Side-chain preferences of a minibinder against ApaG

A lone histidine, set in a loop beside a glutamate and an arginine, marked the site on the bacterial protein ApaG studied here. The binder was a three-helix miniprotein of 63 residues, altered by one substitution per round. All structures and binding effects described here were computed, and none was measured.

Target sequence: MKRGRNRPATTRRPRMTSHRPDPTGALFVNEDARIRVSIRAIFLEDQSRPEERHFVWAYQVRIENVGQVTAQLMMRTWTITDGNGHVQHVHGPGVVGEQPVLDPGDAFEYTSGTPLETPSGFMTGIFHMVAVDSGEEFDVPTPGFSLDSPHADQRRH

Starting binder sequence: MKRKSLTKLFIQMFALFAKEKDKISDEEIYKRFMATMEAQAPDADPEEIRRMAEEAIRDLRKL

Predicted starting complex, target first:
């Protein structure tokens, strides 16, 4: 018996949004002609202290060169919005101390994290890339992704 | 050590272990976590630090 082993589950949906917390994390994806960025965030319940207004997430980022030219990640920018609407900006060289060079087909994966003072929030970012052979600078937006926790389901007026 | 500083240190260590998750044993993660926390957070509650190490391993293996 031949079975259709895999219809693409994602039928051309570059990002996914969860309406409720998912302990394994929803996968968020953004792709342009050159770079695909995939992000999954998970809430770290055991590292969080709700009674101290301290909530911690890990997020796993995969950066894949789906284009035809070698690119290098030079800088990242994160915009982090908490549940009260307070916004933080993070800008700096590389990711986790690295500025990976990605040939066509290469991927770089890393994990990082962030605390918030609220049980929910949102992140969006930009990877500032350089096409190595030409020196062309180009920006790659990440998908936006939610930082959800079971504690956010207790929304009140 | 304050909660925010402890969390920052945890995240740094978690990110480091995630790079090597397929190459490093739970026992080695525990040893490195405990040694680092003893060196950089000597005033933290030892039992809390042990629980953090065990939870880090569990969460890491979910990735």
């Amino acid at each position: 018996m031949k079975r259709g082993r895999n219809r693409p589950a994602t039928t051309r949906r570059p990002r996914m949004t969860s309406h409720r917390p998912d302990p394994t994390g929803a996968l968020f994806v953004n792709e342009d002609a050159r770079i695909r960025v995939s992000i999954r965030a998970i809430f770290l319940e055991d590292q969080s202290r709700p009674e101290e207004r301290h909530f911690v997430w890990a997020y796993q980022v995969r950066i894949e060169n789906v284009g035809q030219v070698t690119a290098q990640l030079m800088m990242r920018t994160w915009t982090i919005t908490d549940g009260n609407g307070h916004v933080q900006h993070v800008h700096g060289p590389g990711v986790v101390g690295e500025q990976p060079v990605l040939d066509p087909g290469d991927a770089f994966e890393y994990t990082s994290g962030t605390p918030l003072e609220t049980p929910s929030g949102f992140m969006t970012g930009i990877f500032h890339m350089v096409a190595v052979d030409s020196g062309e600078e180009f920006d790659v937006p990440t998908p936006g992704f939610s930082l959800d926790s079971p504690h956010a389901d207790q929304r009140r007026h | 050590m304050k909660r925010k500083s402890l969390t920052k240190l945890f995240i740094q260590m978690f990110a480091l272990f995630a790079k090597e998750k397929d190459k490093i044993s739970d026992e080695e993660i525990y040893k490195r976590f405990m040694a680092t926390m003893e060196a950089q957070a000597p005033d933290a509650d030892p039992e809390e630090i042990r629980r953090m190490a065990e939870e880090a391993i569990r969460d890491l293996r979910k990735l």

In the starting model, the binder's first helix ran from the loop around target His54 across the strands bearing Val56, Ala58 and Thr111. Its third helix and tail lay along target Ile42, Leu44, Asp46 and Gln47.

The first round put arginine in place of Lys62, in the binder's third helix, and computed binding went up. The lysine had only grazed target Arg40, whereas the arginine rested against target Pro23, although binder Ile11 lost contact with target Val56. The broader guanidinium group may have offered more surface for packing. This variant became the running best.

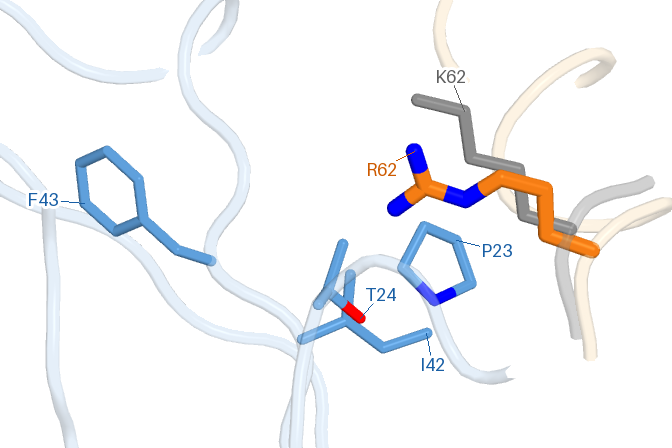
Arginine (orange) in place of binder Lys62 (gray), with target Pro23, Thr24, Ile42 and Phe43 in blue. Here and below, any dashes link polar atoms that lie close in one sampled model; a bond that most other predictions lack is treated as absent in the text.

With histidine in place of Phe10, in the first helix, predicted binding was far weaker. The phenyl ring had lain against target Leu44 and Gln47, and the variant could not be placed reliably on the target. A smaller, more polar ring was probably a poor partner for the leucine. Phe10 stayed.

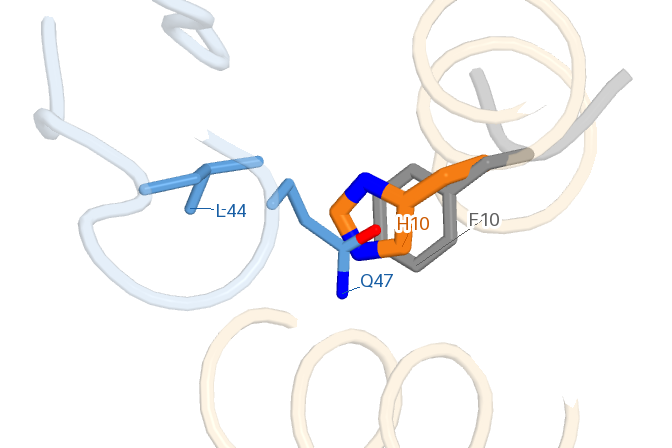
Histidine in place of binder Phe10, overlaid on the earlier pose, with target Leu44 and Gln47.

Glutamine in place of Arg3, near the start of the same helix, weakened the modelled interaction and was dropped. The arginine had formed a salt bridge with target Glu52 and leaned on target His54 and Arg49, despite sharing the latter's charge. Neutral glutamine kept only the His54 contact, and the bridge from binder Lys4 to target Glu117 also disappeared. Lost charge pairing was a likely cause.

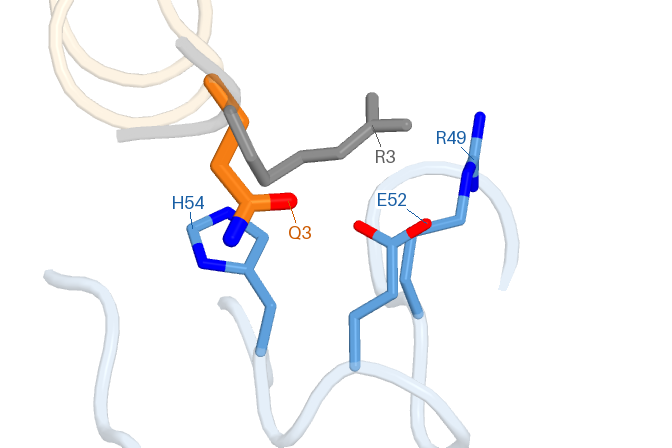
Glutamine in place of binder Arg3, with target Arg49, Glu52 and His54.

The fourth round tried glutamate in place of Arg3, and computed binding fell sharply. The glutamate made no lasting contact, plausibly because target Glu52 repelled it. Binder Ile11 regained target Val56, but binder Arg51 came close to the similarly charged target Arg49. The running best was unchanged.

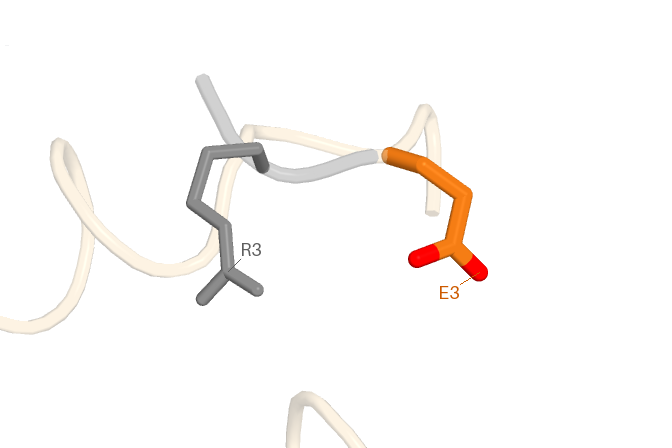
Glutamate in place of binder Arg3, with the old binder overlaid on the new pose and no target residue near enough to draw.

Glutamine in place of Leu63, the binder's C-terminal residue, was predicted to destabilize the complex greatly. Leucine had nestled among target Ile42, Gln60 and Thr111, while the variant had no dependable binding position. An amide of similar size apparently could not replace a nonpolar side chain on these strands, and leucine was retained.

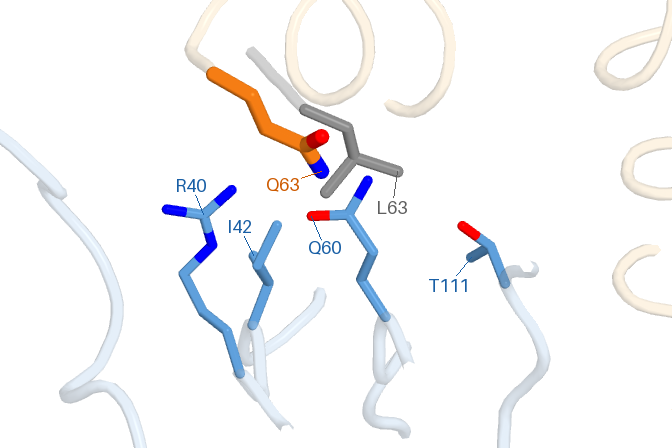
Glutamine in place of binder Leu63, overlaid on the earlier pose, with target Arg40, Ile42, Gln60 and Thr111.

Next came leucine in place of Phe17, in the first helix, and predicted binding was stronger. Neither side chain touched the target consistently, so direct contacts did not explain the gain. Binder Ile11 did recover its packing against target Val56, perhaps because the smaller residue let the helix settle differently. Leu17 was carried forward with Arg62.

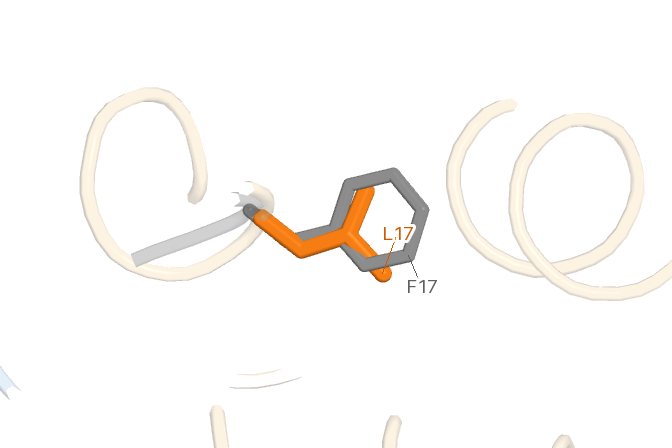
Leucine in place of binder Phe17, with no target residue near enough to draw.

With tyrosine in place of Arg3, the modelled interaction became much weaker. No trustworthy arrangement of the complex emerged to compare with the arginine's contacts at target Arg49, Glu52 and His54. A rigid, neutral ring could not supply the salt bridge and may have fitted the loop poorly. Arg3 remained.

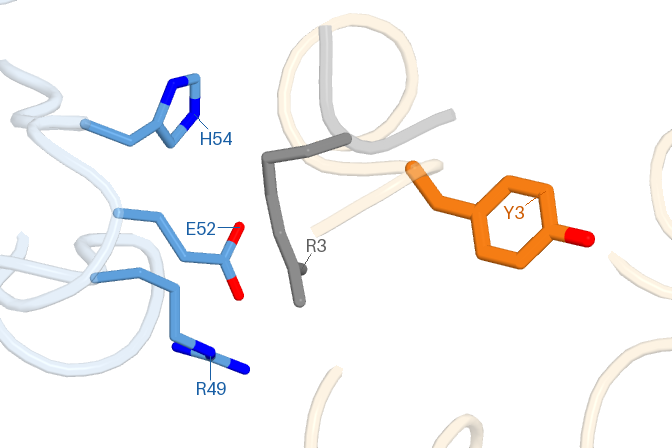
Tyrosine in place of binder Arg3, overlaid on the earlier pose, with target Arg49, Glu52 and His54.

The eighth round put serine in place of Glu55, in the third helix, and computed binding rose sharply. In the running best, the glutamate had pressed against target Asp46, bringing negative charges together. Serine still touched Asp46, and it formed a hydrogen bond to target Gln47, which the glutamate had made in the starting model but no longer did. Relief of repulsion and the restored bond probably both contributed. Ser55 joined the running best.

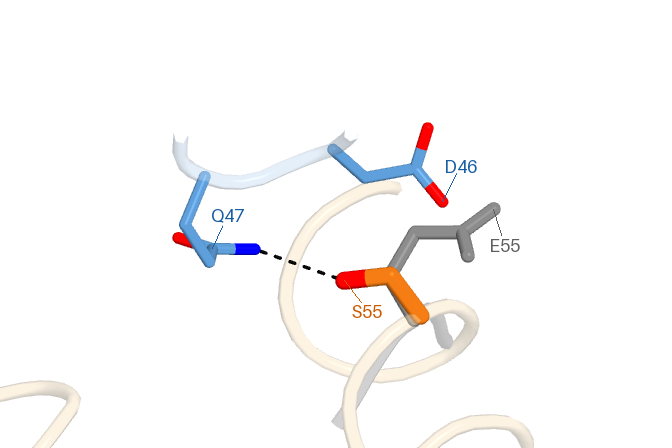
Serine in place of binder Glu55, with target Asp46 and Gln47.

Aspartate in place of the new Ser55 made predicted binding weaker. A negative charge again sat against target Asp46, the hydrogen bond to target Gln47 vanished, and binder Arg62 lost the contact it had by then made with target Ile42. Both acids fared worse than serine, which suggested that charge, beyond length alone, was the difficulty. Serine was kept.

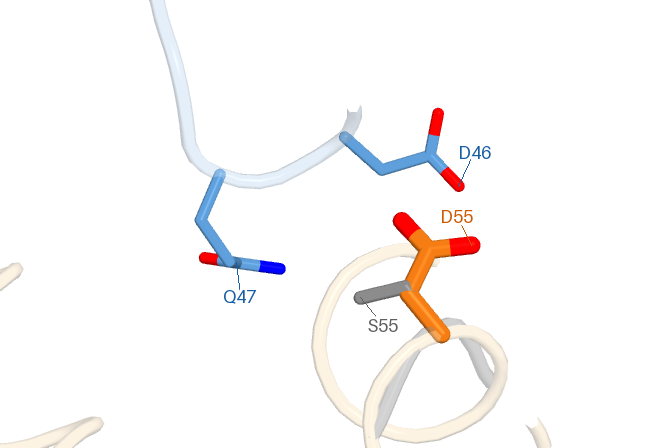
Aspartate in place of binder Ser55, with target Asp46 and Gln47.

Lysine in place of Arg3 was predicted to destabilize the complex and was not adopted. It preserved the salt bridge to target Glu52 and the contact with target Arg49, but no longer lay against His54. Positive charge alone therefore seemed insufficient. Glutamine had held the histidine and lysine the glutamate, while arginine, with its flat, charged tip, engaged both.

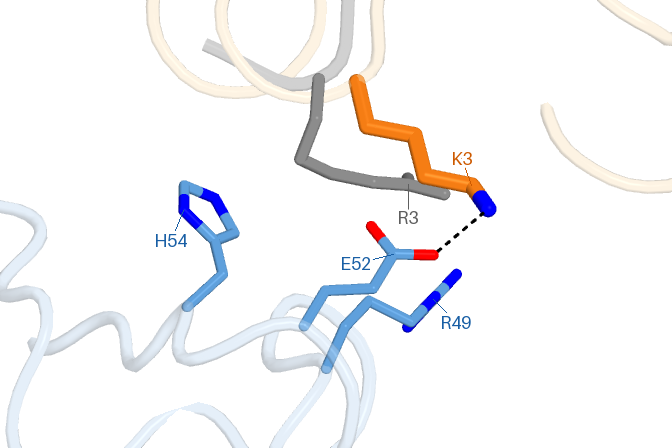
Lysine in place of binder Arg3, with target Arg49, Glu52 and His54.

In the eleventh round, serine in place of Ala15 left computed binding essentially unchanged. This first-helix alanine had only brushed target Val96 and Thr111, and serine added a hydrogen bond to the Thr111 backbone. The bond may merely have repaid the cost of stripping water from the hydroxyl. Alanine stayed.

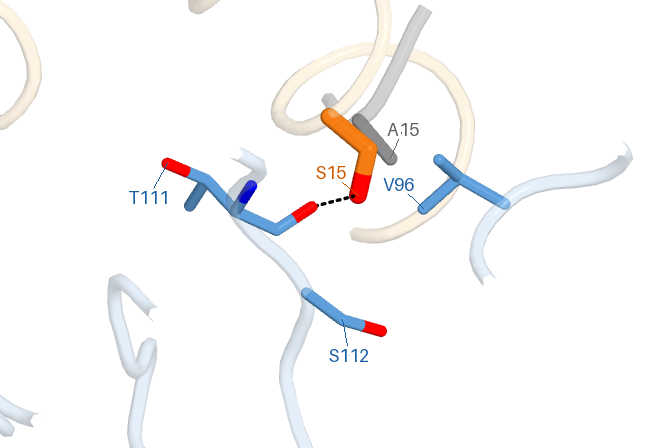
Serine in place of binder Ala15, with target Val96, Thr111 and Ser112.

With lysine in place of Arg58, in the third helix, predicted binding was about the same. The arginine's salt bridge with target Asp46 gave way to a glancing contact. A positive charge near the aspartate may have sufficed without close pairing. The running best retained arginine.

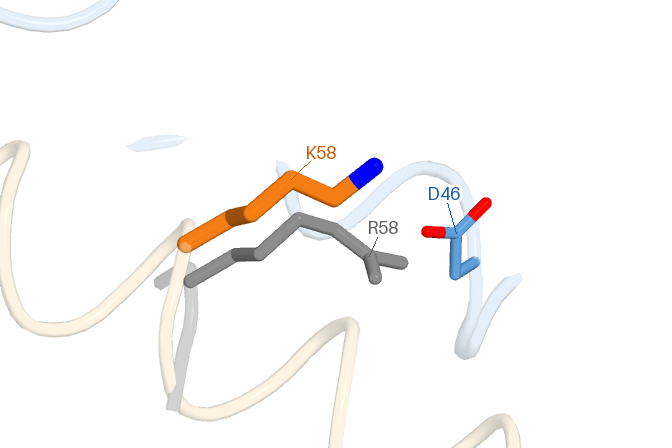
Lysine in place of binder Arg58, with target Asp46.

Arginine in place of Lys31 made no appreciable difference to the modelled interaction and was not carried forward. Neither residue at this second-helix position held a contact with the target, and the charge was conserved, so presumably little changed at the interface.

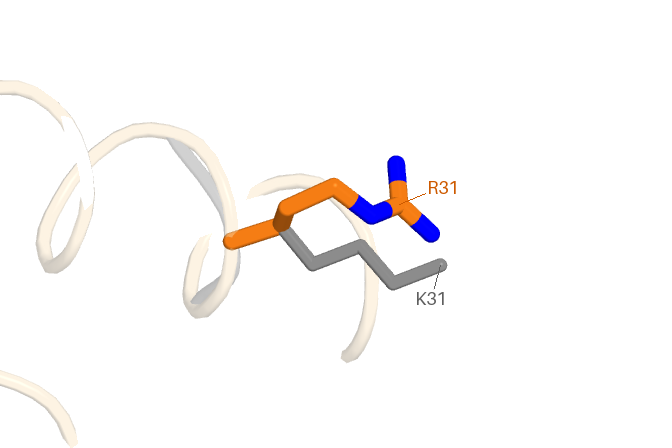
Arginine in place of binder Lys31, with the old binder overlaid on the new pose and no target residue near enough to draw.

The fourteenth round put glycine in place of Arg58, and computed binding went down. The salt bridge to target Asp46 was lost with nothing to replace it. Since lysine had been tolerated without that bridge, the likelier causes were removal of the positive charge or glycine's tendency to loosen a helix. The substitution was discarded.

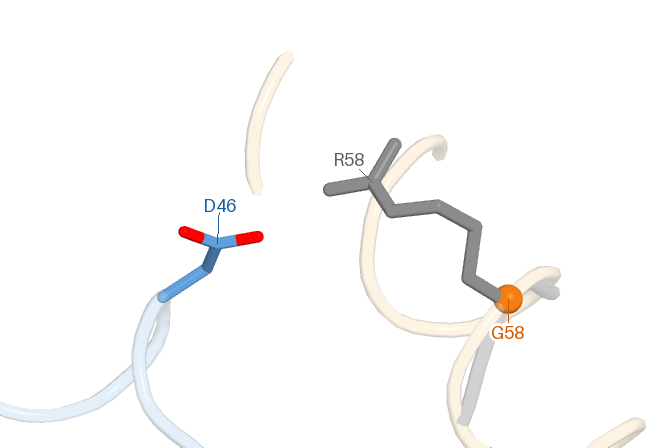
Glycine in place of binder Arg58, with target Asp46.

Serine in place of Thr7, in the first helix, left predicted binding far weaker. It still touched and hydrogen-bonded to target His54, but lost the threonine's packing against target Val56 and Pro115. A contact gained between binder Phe10 and target Leu44 did not compensate. Threonine's extra methyl group appeared to fill a small nonpolar space, and Thr7 was kept.

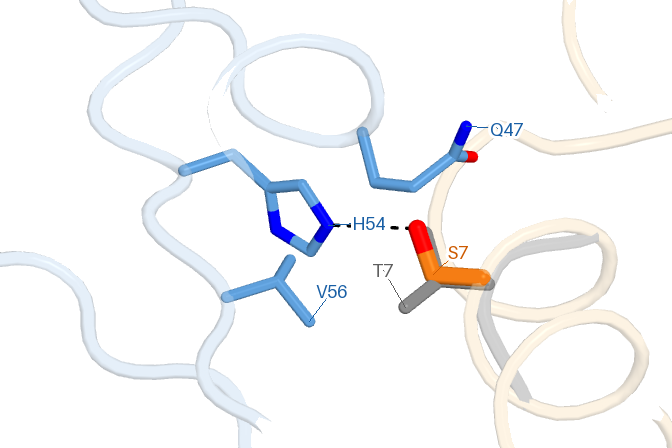
Serine in place of binder Thr7, with the old binder overlaid on the new pose and target Gln47, His54 and Val56 shown.

With tyrosine in place of Leu63, the modelled interaction got weaker, and leucine again stayed. The ring maintained contact with target Ile42 and Gln60 but missed Thr111. Its nonpolar surface may explain why it cost less than glutamine, although the branched leucine seemed to fit best.

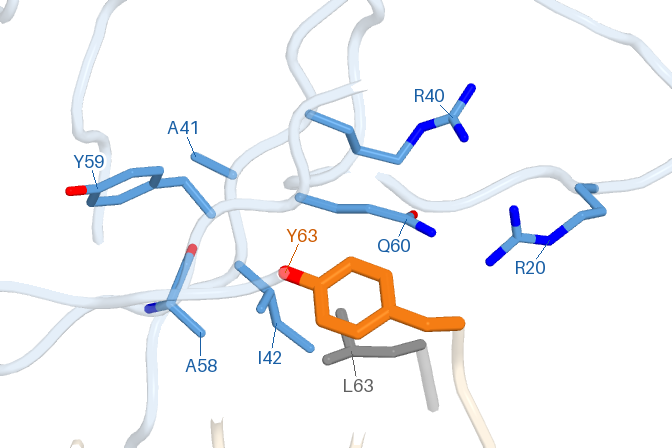
Tyrosine in place of binder Leu63, with nearby target residues including Arg40, Ile42, Ala58 and Gln60.

The best design overall was the one reached in the eighth round, with leucine in place of Phe17, serine in place of Glu55 and arginine in place of Lys62. Its predicted binding was far stronger than that of the starting design, and its interface was modelled with confidence.

Final binder sequence: MKRKSLTKLFIQMFALLAKEKDKISDEEIYKRFMATMEAQAPDADPEEIRRMAESAIRDLRRL

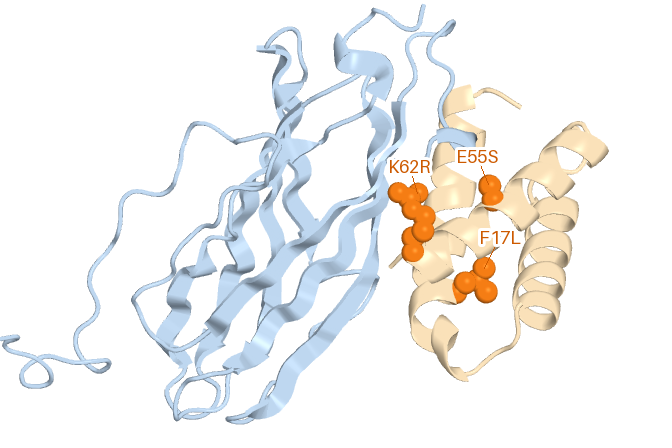
The whole final complex, with ApaG in pale blue, the binder in pale orange, and binder Leu17, Ser55 and Arg62 as orange spheres.

On the binder's first helix, the predictions favored arginine at position 3 to span target Glu52 and His54, threonine at position 7 to bond with His54 while reaching Val56 and Pro115, and a nonpolar ring at position 10 beside target Gln47. Binder Ile11, Phe14 and Ala18 covered the neighboring strands, and binder Lys19 and Glu48 paired with target Glu98 and Arg49, respectively, though none of these was varied. Leucine was preferred to phenylalanine at position 17, apparently for indirect reasons.

On the third helix and tail, they favored a small, neutral hydrogen-bonding residue at position 55 and a positive one at 58, both facing target Asp46. Arginine suited position 62, where it finally lay against target Ile42 and made backbone-mediated hydrogen bonds with target Arg40 and Phe43, and leucine suited position 63. The changes to avoid, on these predictions, were an acid at binder position 3 or 55, a more polar residue at 10 or 63, glycine at 58, and even the seemingly mild exchanges of lysine for Arg3 and serine for Thr7.